Q: The target is a DUF2442 domain-containing protein from a Myxococcales bacterium.

Target sequence: MTDEPLAPEQRDHQGRLMLHLSPSTDRYFLRRTGEKLELELGAEAKDRFTSPSDVFWDYVVRDQGLSLYWERESGLWLVAGDASDENEAQLRSLAPRLRQHLNPERTA

Starting nanobody, numbered sequentially: EVQLVESGGGLVQTGDSLRLSCAASGSTSGFYTEAWFRQAPGKQRELVARVSLTGSTSYADFAKVRFTISRDTAKQTVYLQMSSLRPEDTAVYYCAVYQRFKEYWGQGTQVTVSS

Structure prediction before any mutation:
Amino acid sequence: MTDEPLAPEQRDHQGRLMLHLSPSTDRYFLRRTGEKLELELGAEAKDRFTSPSDVFWDYVVRDQGLSLYWERESGLWLVAGDASDENEAQLRSLAPRLRQHLNPERTA
Amino acid sequence: EVQLVESGGGLVQTGDSLRLSCAASGSTSGFYTEAWFRQAPGKQRELVARVSLTGSTSYADFAKVRFTISRDTAKQTVYLQMSSLRPEDTAVYYCAVYQRFKEYWGQGTQVTVSS
Repeated sequence: MTDEPLAPEQRDHQGRLMLHLSPSTDRYFLRRTGEKLELELGAEAKDRFTSPSDVFWDYVVRDQGLSLYWERESGLWLVAGDASDENEAQLRSLAPRLRQHLNPERTA
Repeated sequence: EVQLVESGGGLVQTGDSLRLSCAASGSTSGFYTEAWFRQAPGKQRELVARVSLTGSTSYADFAKVRFTISRDTAKQTVYLQMSSLRPEDTAVYYCAVYQRFKEYWGQGTQVTVSS
């Protein structure tokens, strides 16, 4: 009874698209997602920031930035590196694959 | 740099309400979250409420029922609505804004609740 639905997409203060990947707050899911990005999706790892409430792992994929964002309130999100249409399109292409990776028994 | 200005504190009586405001100005980069902390004399600073990057909220146990944090993104302002105030809520209340690599603090606003 703990499988909550994904939250609707949002935008941050800078207009960057944010797509929910998992409602689980277990940081294991952050690690699994980072591995898939790096090992299978061509992501180059950049800076990381970690605190008790927030974690940001920055990546570049095909010259476009994105971040994995974990927060204690709602779990794991994929965040665009900027507000451009190209970056947003990349996010929308990647998010379903990452969601499937995290919960292969669910339809994305 | 981000600059934070708190307002709305003051001397009130037990049972009163107050609304604290924290206006942010200056240039920012990256993501940020916002929080209210408080510090009573002789105590450590403690979290009261936080609003995350996605707009999700969380509260300290003492604040869950009586306090509400909210954000007005257009005004770059975060609020703390406090109701049913008690003498133990007496403290300096601080606004904090967190970016991935930096944190910013206001100078604080005093809330004093008398019997």

A: All structures and binding outcomes here are computed predictions, not measurements.

Q: The first round is Phe31→Trp in the nanobody's CDR1. The phenylalanine rests against target Asp12, Arg16, Phe56 and Val79. What happens?

A: The modelled interaction is about the same, so the parent sequence stays. Tryptophan keeps only Phe56, and its larger ring brings no evident benefit.

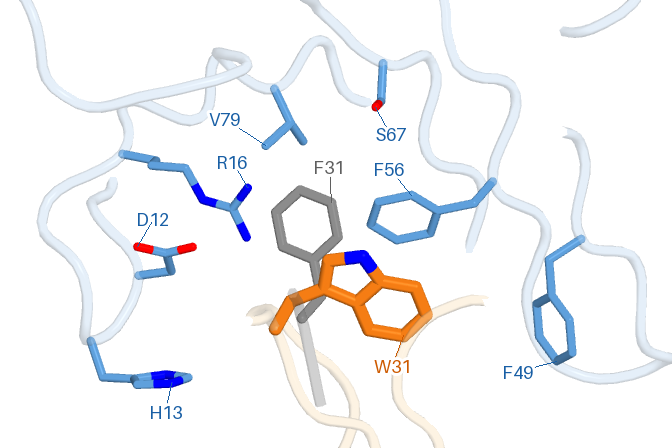
Phe31→Trp near target Arg16, Phe56 and Val79, with the old side chain gray, the new one orange and the target blue. In every panel, a dashed line is a polar contact in that particular model; the text follows the consensus of the predictions, so the two can differ.

Q: What about Gly30→Asn + Phe31→Trp + Thr33→Trp? Besides Phe31's contacts, Gly30 grazes target Gln14 and Arg16, and Thr33 grazes Asp54 and Tyr69.

A: The calculation has no real preference, and nothing is kept. Trp31 now meets target His13, while Asn30 and Trp33 remain peripheral.

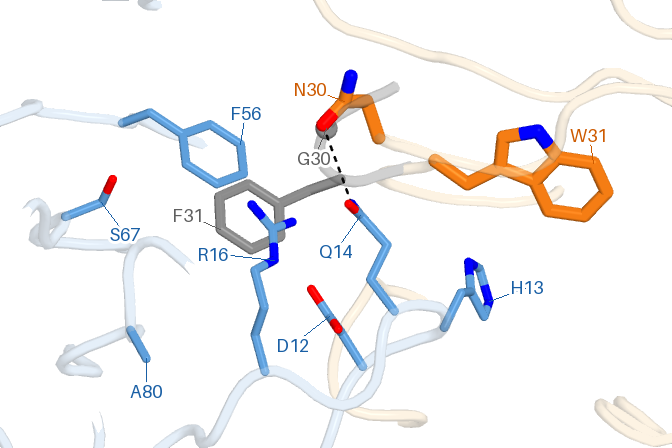
Phe31→Trp and Gly30→Asn near target His13, Gln14 and Arg16.

Q: Next is Thr54→Val in CDR2, where threonine hydrogen-bonds to target Glu71 and touches Trp77.

A: The modelled interaction gets stronger, making this the parent sequence. Valine loses that bond but adds contacts with target Met18 and Tyr69, plus a backbone hydrogen bond to Gln10. A small branched side chain seems to suit this partly hydrophobic patch.

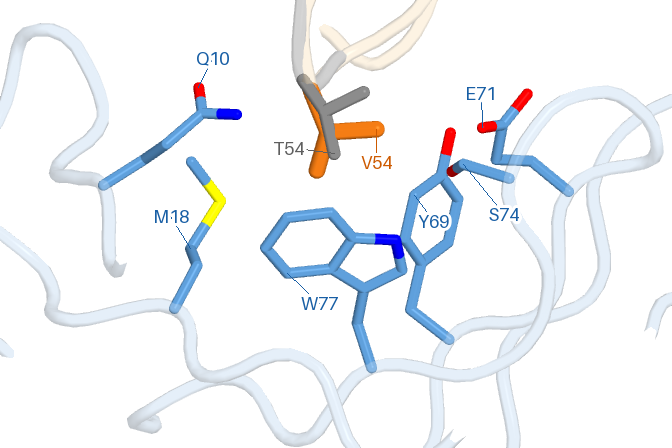
Thr54→Val among target Gln10, Met18, Tyr69, Glu71 and Trp77.

Q: And Ser52→His + Val54→Thr + Phe101→Tyr? Ser52 skims target Asp54, Tyr69 and Glu71, Val54 fills that patch, and CDR3's Phe101 meets Phe49.

A: This is disfavored by the calculation and dropped. The nanobody shifts: His52 bonds to target Asp54, Tyr101 reaches Lys46, Asp47 and Asp58, and Thr54 loosens its hold. The bulkier histidine may displace CDR2, though no replacement is isolated.

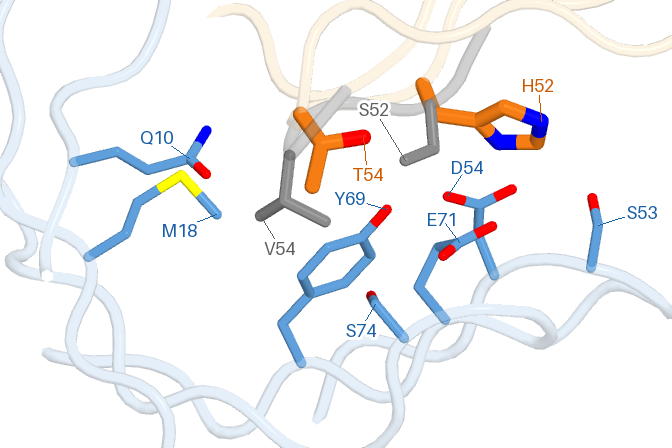
Val54→Thr and Ser52→His near target Asp54, Tyr69 and Glu71.

Q: How does Val54→Phe + Ser56→Arg + Phe101→Val fare? Ser56 bonds to target Glu71 and touches Glu73; the other two sit as before.

A: It is predicted to destabilize the complex greatly, and the parent sequence stands. No reliable arrangement emerges, so crowding by Phe54 is only a guess.

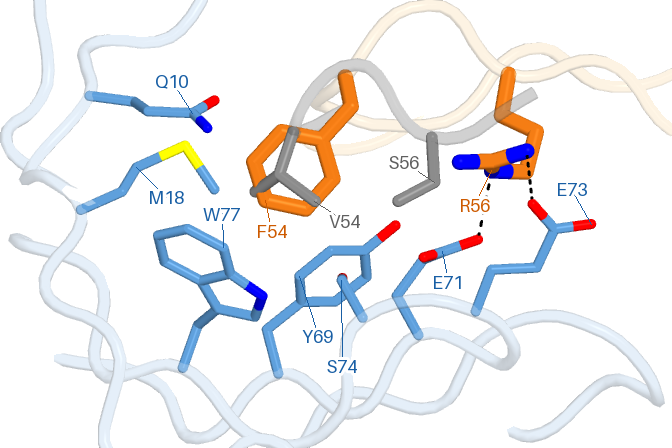
Val54→Phe and Ser56→Arg near target Tyr69, Glu71, Glu73 and Trp77.

Q: Now Thr33→Pro + Leu53→Ser + Arg100→Leu. Thr33 bonds to target Asp54, Leu53 lies against Met18, Phe56 and Tyr69, and Arg100 touches Phe49 and Phe56 while pairing with Asp58.

A: The calculation strongly disfavors it, so it is discarded. The nanobody cannot be placed with confidence. Losing a hydrogen bond, a hydrophobic contact and a salt bridge together may be too much.

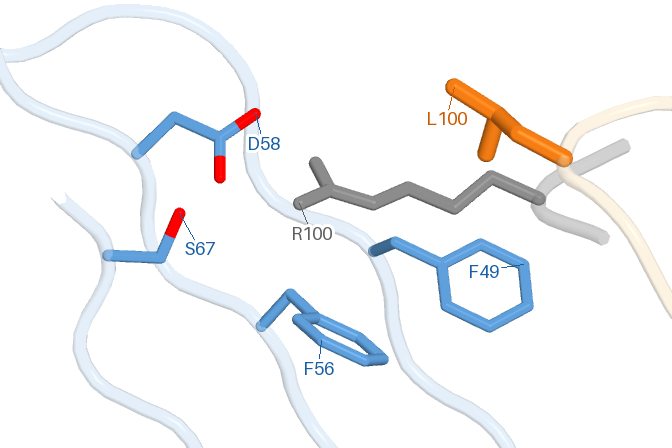
Arg100→Leu laid onto the parent's pose, near target Phe49, Phe56 and Asp58.

Q: What of Tyr32→Gly + Val54→Ala + Ser56→Asp? Tyr32 covers target Phe49, Asp54 and Phe56, Val54 sits by Trp77, and Ser56 by Glu71 and Glu73.

A: The modelled interaction gets much weaker, and the parent sequence remains. The binding mode is uncertain, but two replacements remove packing surface and the aspartate would plausibly repel the glutamates.

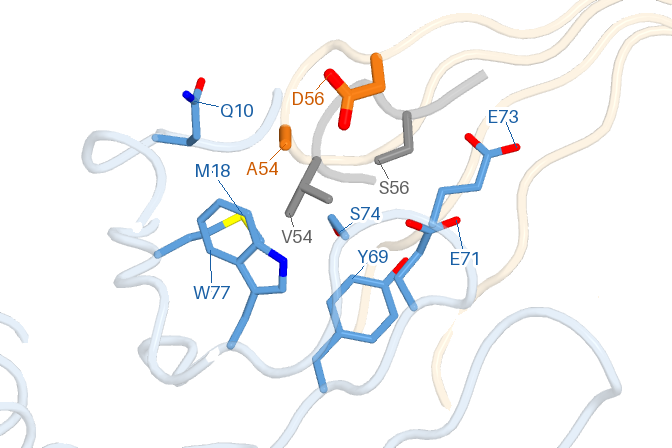
Val54→Ala and Ser56→Asp near target Glu71, Glu73 and Trp77.

Q: Consider Val54→Thr + Gln99→Ser + Arg100→Ser. Val54 occupies its patch, Gln99 has no steady partner, and Arg100 forms the salt bridge to target Asp58.

A: This is favored by the calculation and becomes the parent sequence. The nanobody shifts, and Thr54 bonds to both target Glu71 and, through its backbone, Gln10. Ser100 bonds to Asp58 and touches Asp47, while Ser99 grazes Phe49 and Phe56. Smaller CDR3 side chains may allow better seating, but the credit cannot be divided.

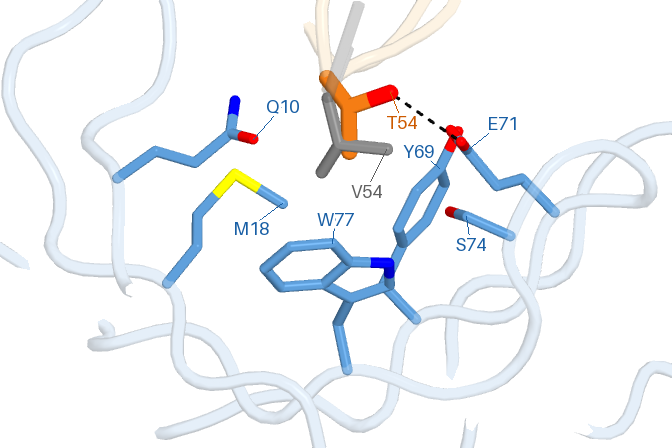
Val54→Thr among target Gln10, Glu71 and Trp77.

Q: Then comes Tyr32→Trp + Thr33→Tyr + Leu53→Gln. Tyr32 only brushes target His13, Arg16 and Phe56, Thr33 meets Asp54, Phe56 and Tyr69, and Leu53 meets Asp12, Met18 and Tyr69.

A: A much weaker modelled interaction rules it out. Gln53 adds a bond to target Asp12 and Tyr33 reaches Phe49, but Trp32 stays marginal and backbone bonds to Gln10 and Gln14 disappear. Extra bulk and a polar group beside Met18 could both contribute.

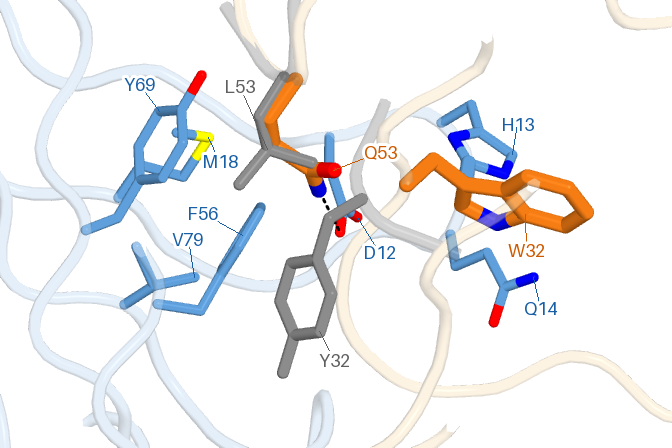
Leu53→Gln and Tyr32→Trp near target Asp12, His13, Met18 and Tyr69.

Q: And Thr28→Gly + Tyr32→Arg + Leu53→Met? Thr28 grazes target Gln14, with Tyr32 and Leu53 placed as just described.

A: Marked destabilization is predicted, so none is kept. Met53 touches more of the target and Gly28 stays peripheral. Arg32 pairs with target Asp58 but approaches Arg16, and that repulsion, along with Thr54 losing Gln10, may outweigh the gains.

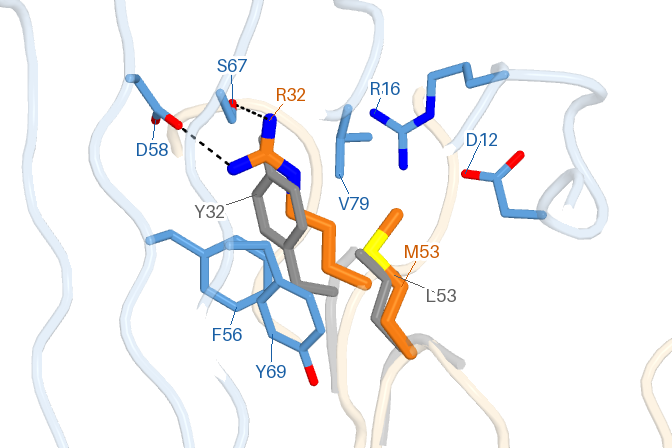
Leu53→Met and Tyr32→Arg near target Arg16, Phe56, Asp58 and Tyr69.

Q: What does Phe31→Pro + Thr33→Ile + Ser56→Thr do? Phe31 now only skims target Gln14 and Arg16, Thr33 meets Asp54, Phe56 and Tyr69, and Ser56 touches Glu73.

A: It is predicted to stabilize the complex and becomes the parent sequence. Pro31 nestles against target Arg16, Phe56, Ser67 and Val79, Ile33 rests on Asp54 and Phe56, and Thr56 keeps Glu73. The nanobody's Tyr32 also bonds to Gln14. Proline may hold CDR1 in a fitting shape, though its effect is not isolated.

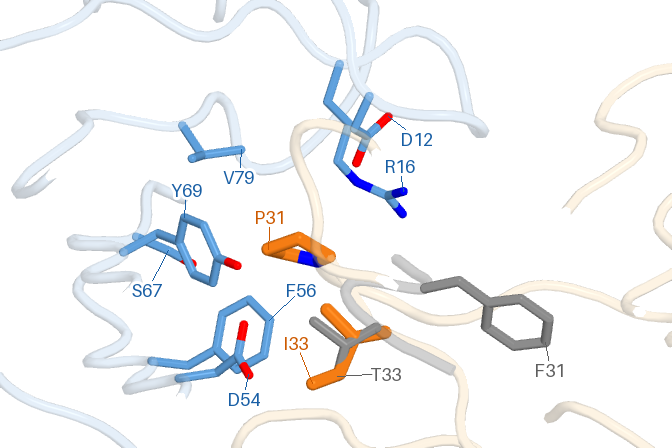
Phe31→Pro and Thr33→Ile near target Arg16, Asp54, Phe56 and Val79, with the old binder laid onto the new pose.

Q: Next, Leu53→Asn + Ser58→Lys + Ser100→Lys. Leu53 contacts target Asp12, Met18, Tyr69 and Val79, Ser58 grazes Arg72 and Glu73, and Ser100 bonds to Asp58 beside Asp47 and Arg48.

A: The set is heavily disfavored by the calculation and dropped. There is no trustworthy structure to explain why, although each lysine could encounter a target arginine as well as acidic residues.

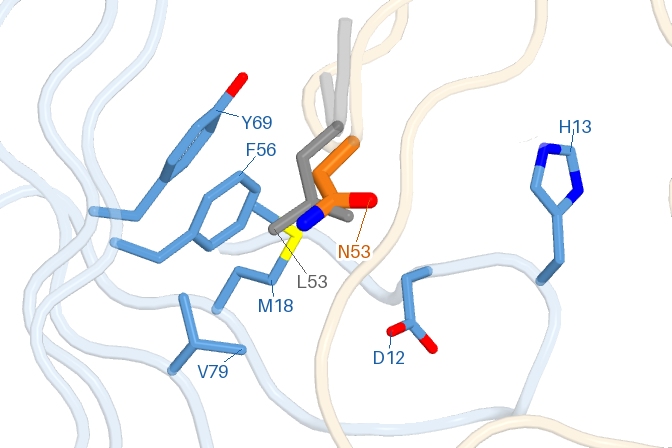
Leu53→Asn near target Asp12, Met18, Tyr69 and Val79.

Q: How about Tyr32→Phe + Thr56→Asn + Phe101→Tyr? Tyr32 contacts and bonds to target His13 and Gln14, Thr56 touches Glu73, and Phe101 touches Asp47.

A: Predicted stability is essentially unchanged, as is the parent sequence. Phe32 loses the Gln14 bond but keeps its other contacts, Asn56 adds a bond to target Glu71, and Tyr101 still meets Asp47. These changes may be minor or may cancel.

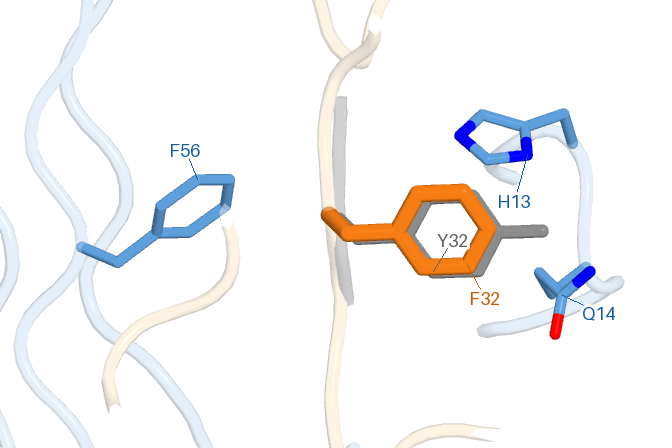
Tyr32→Phe beside target His13, Gln14 and Phe56.

Q: What about Leu53→Asn alone, where leucine touches target Asp12, Met18, Tyr69 and Val79?

A: The modelled interaction gets weaker, so leucine stays. Asparagine bonds to target Asp12 but loses Met18 and Val79, and the nanobody's Pro31 loses Arg16 and Val79. The hydrogen bond apparently cannot repay the lost hydrophobic packing.

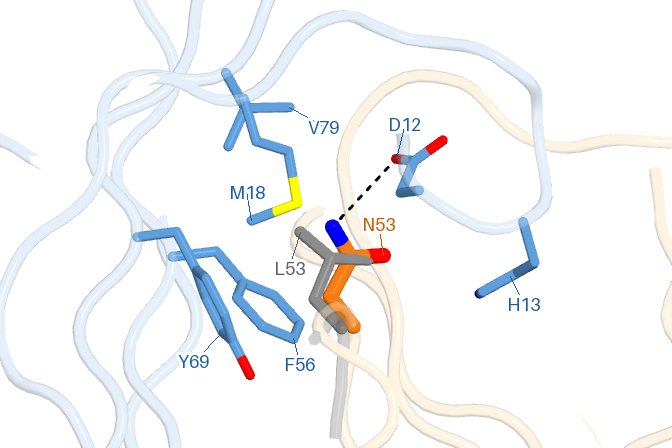
Leu53→Asn among target Asp12, Met18, Phe56, Tyr69 and Val79.

Q: And Gly30→Ala + Ile33→Thr + Leu53→Asn? Gly30's backbone bonds to target Arg16, Ile33 rests on Asp54 and Phe56, and Leu53 is as before.

A: This is predicted to destabilize the complex severely and is set aside. Ala30 bonds to target Gln14 instead, Thr33 bonds to Asp54 but leaves Phe56, and Asn53 again loses Met18 and Val79. The drop exceeds that for Asn53 alone, suggesting an added cost in CDR1.

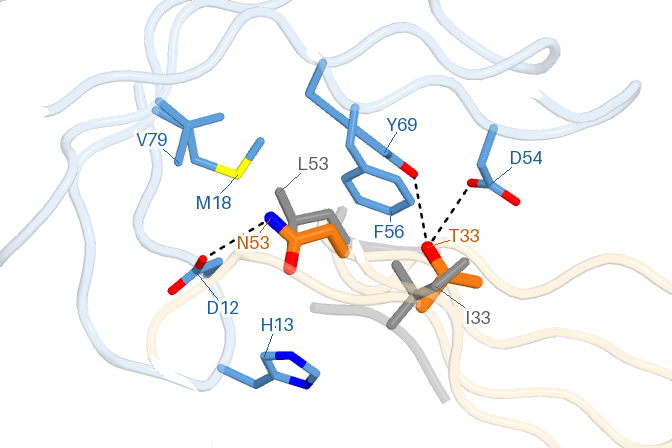
Leu53→Asn and Ile33→Thr near target Met18, Asp54, Phe56 and Val79.

Q: Now Pro31→Phe + Ile33→Thr + Thr56→Arg. Pro31 sits against target Arg16, Phe56, Ser67 and Val79, Ile33 against Asp54 and Phe56, and Thr56 against Glu73.

A: The calculation disfavors it by a wide margin, leaving the parent sequence in place. Arg56 forms a salt bridge with target Glu71, but Phe31 merely brushes Gln14, and Thr33 trades Phe56 for Tyr69 and a bond to Asp54. Lost CDR1 packing probably dominates.

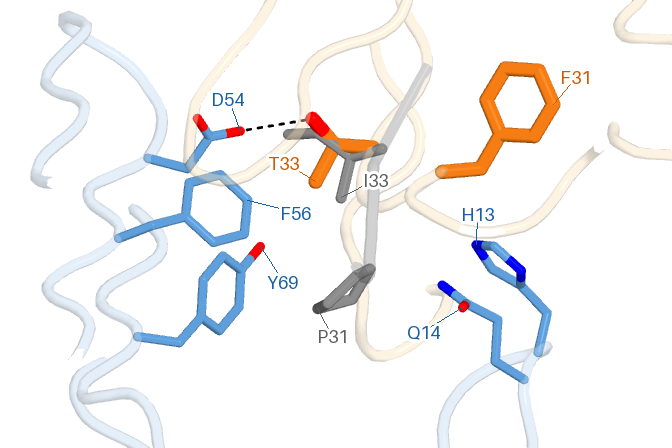
Pro31→Phe and Ile33→Thr near target Gln14, Asp54 and Phe56, with the old binder laid onto the new pose.

Q: What follows from Gly30→Tyr + Thr56→Leu + Ser58→Ala? Gly30 bonds to target Arg16, Thr56 touches Glu73, and Ser58 skims Arg72 and Glu73.

A: The modelled interaction weakens, and the replacements are dropped. Tyr30 reaches target Asp58 but gives up the Arg16 backbone bond, a possible cause. Leu56 keeps Glu73, and Ala58 remains marginal.

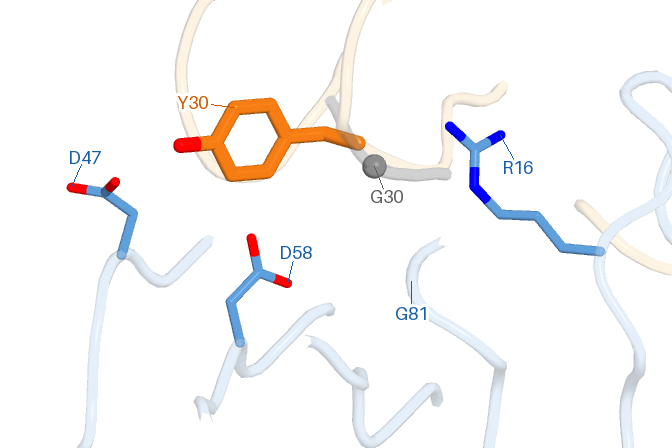
Gly30→Tyr near target Arg16, Asp47 and Asp58.

Q: And Pro31→Asn + Ile33→Val + Thr56→Ile? These face the target's Arg16 and Val79 patch, Asp54 and Phe56, and Glu73, respectively.

A: A large destabilization is predicted, so the parent sequence stays. Val33 and Ile56 keep their partners, but Asn31 only grazes target Asp12 and Arg16, and the nanobody's Tyr32 loses its bonds to His13 and Gln14. This again hints that proline organizes CDR1.

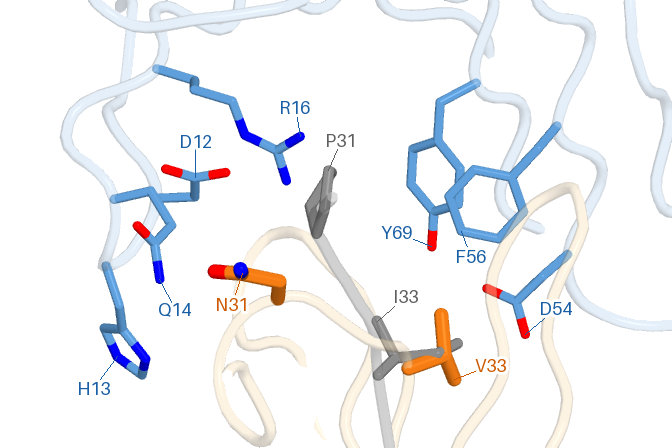
Pro31→Asn and Ile33→Val near target His13, Gln14, Arg16 and Phe56, with the old binder laid onto the new pose.

Q: Which design is best overall?

A: The one carrying Phe31→Pro + Thr33→Ile + Ser56→Thr + Gln99→Ser + Arg100→Ser. Its modelled interaction is far stronger than the starting nanobody's, and its interface is predicted with confidence.

Final sequence: EVQLVESGGGLVQTGDSLRLSCAASGSTSGPYIEAWFRQAPGKQRELVARVSLTGTTSYADFAKVRFTISRDTAKQTVYLQMSSLRPEDTAVYYCAVYSSFKEYWGQGTQVTVSS

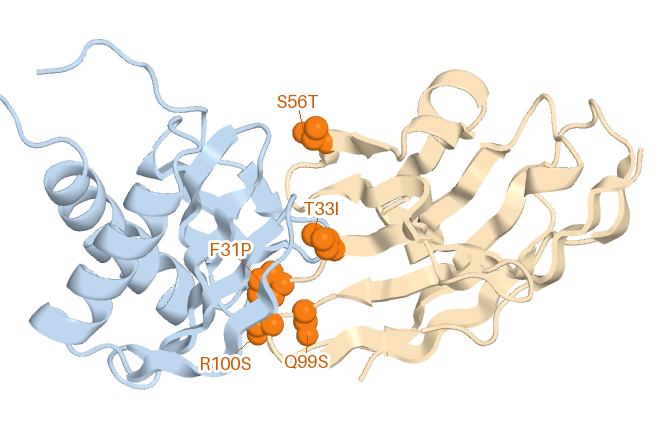
The final complex, with the target pale blue, the nanobody pale orange and side chains that differ from the start as orange spheres.

Q: What does this target want from a binder?

A: The predictions favor compact, largely nonpolar side chains over the target's Met18, Phe56, Tyr69 and Val79 surface, supplied by Pro31, Ile33 and Leu53. Leucine has the most direct support, from a single replacement. They also favor Gly30, bonding to target Arg16, and an aromatic residue at 32 against His13 and Gln14.

Around that core, the preferred design has a small branched Thr54 by target Glu71 and Trp77, Thr56 by Glu73, Arg50 pairing with Asp54 and Glu73, and serines at 99 and 100, the latter bonding to Asp58.

The predictions argue against polar residues at 53 and against giving up Pro31. On evidence from combined replacements only, they also discourage bulk at 30 or 54, positive charge near target Arg16 and negative charge near Glu71 and Glu73. New hydrogen bonds and salt bridges do not appear to compensate for lost core packing.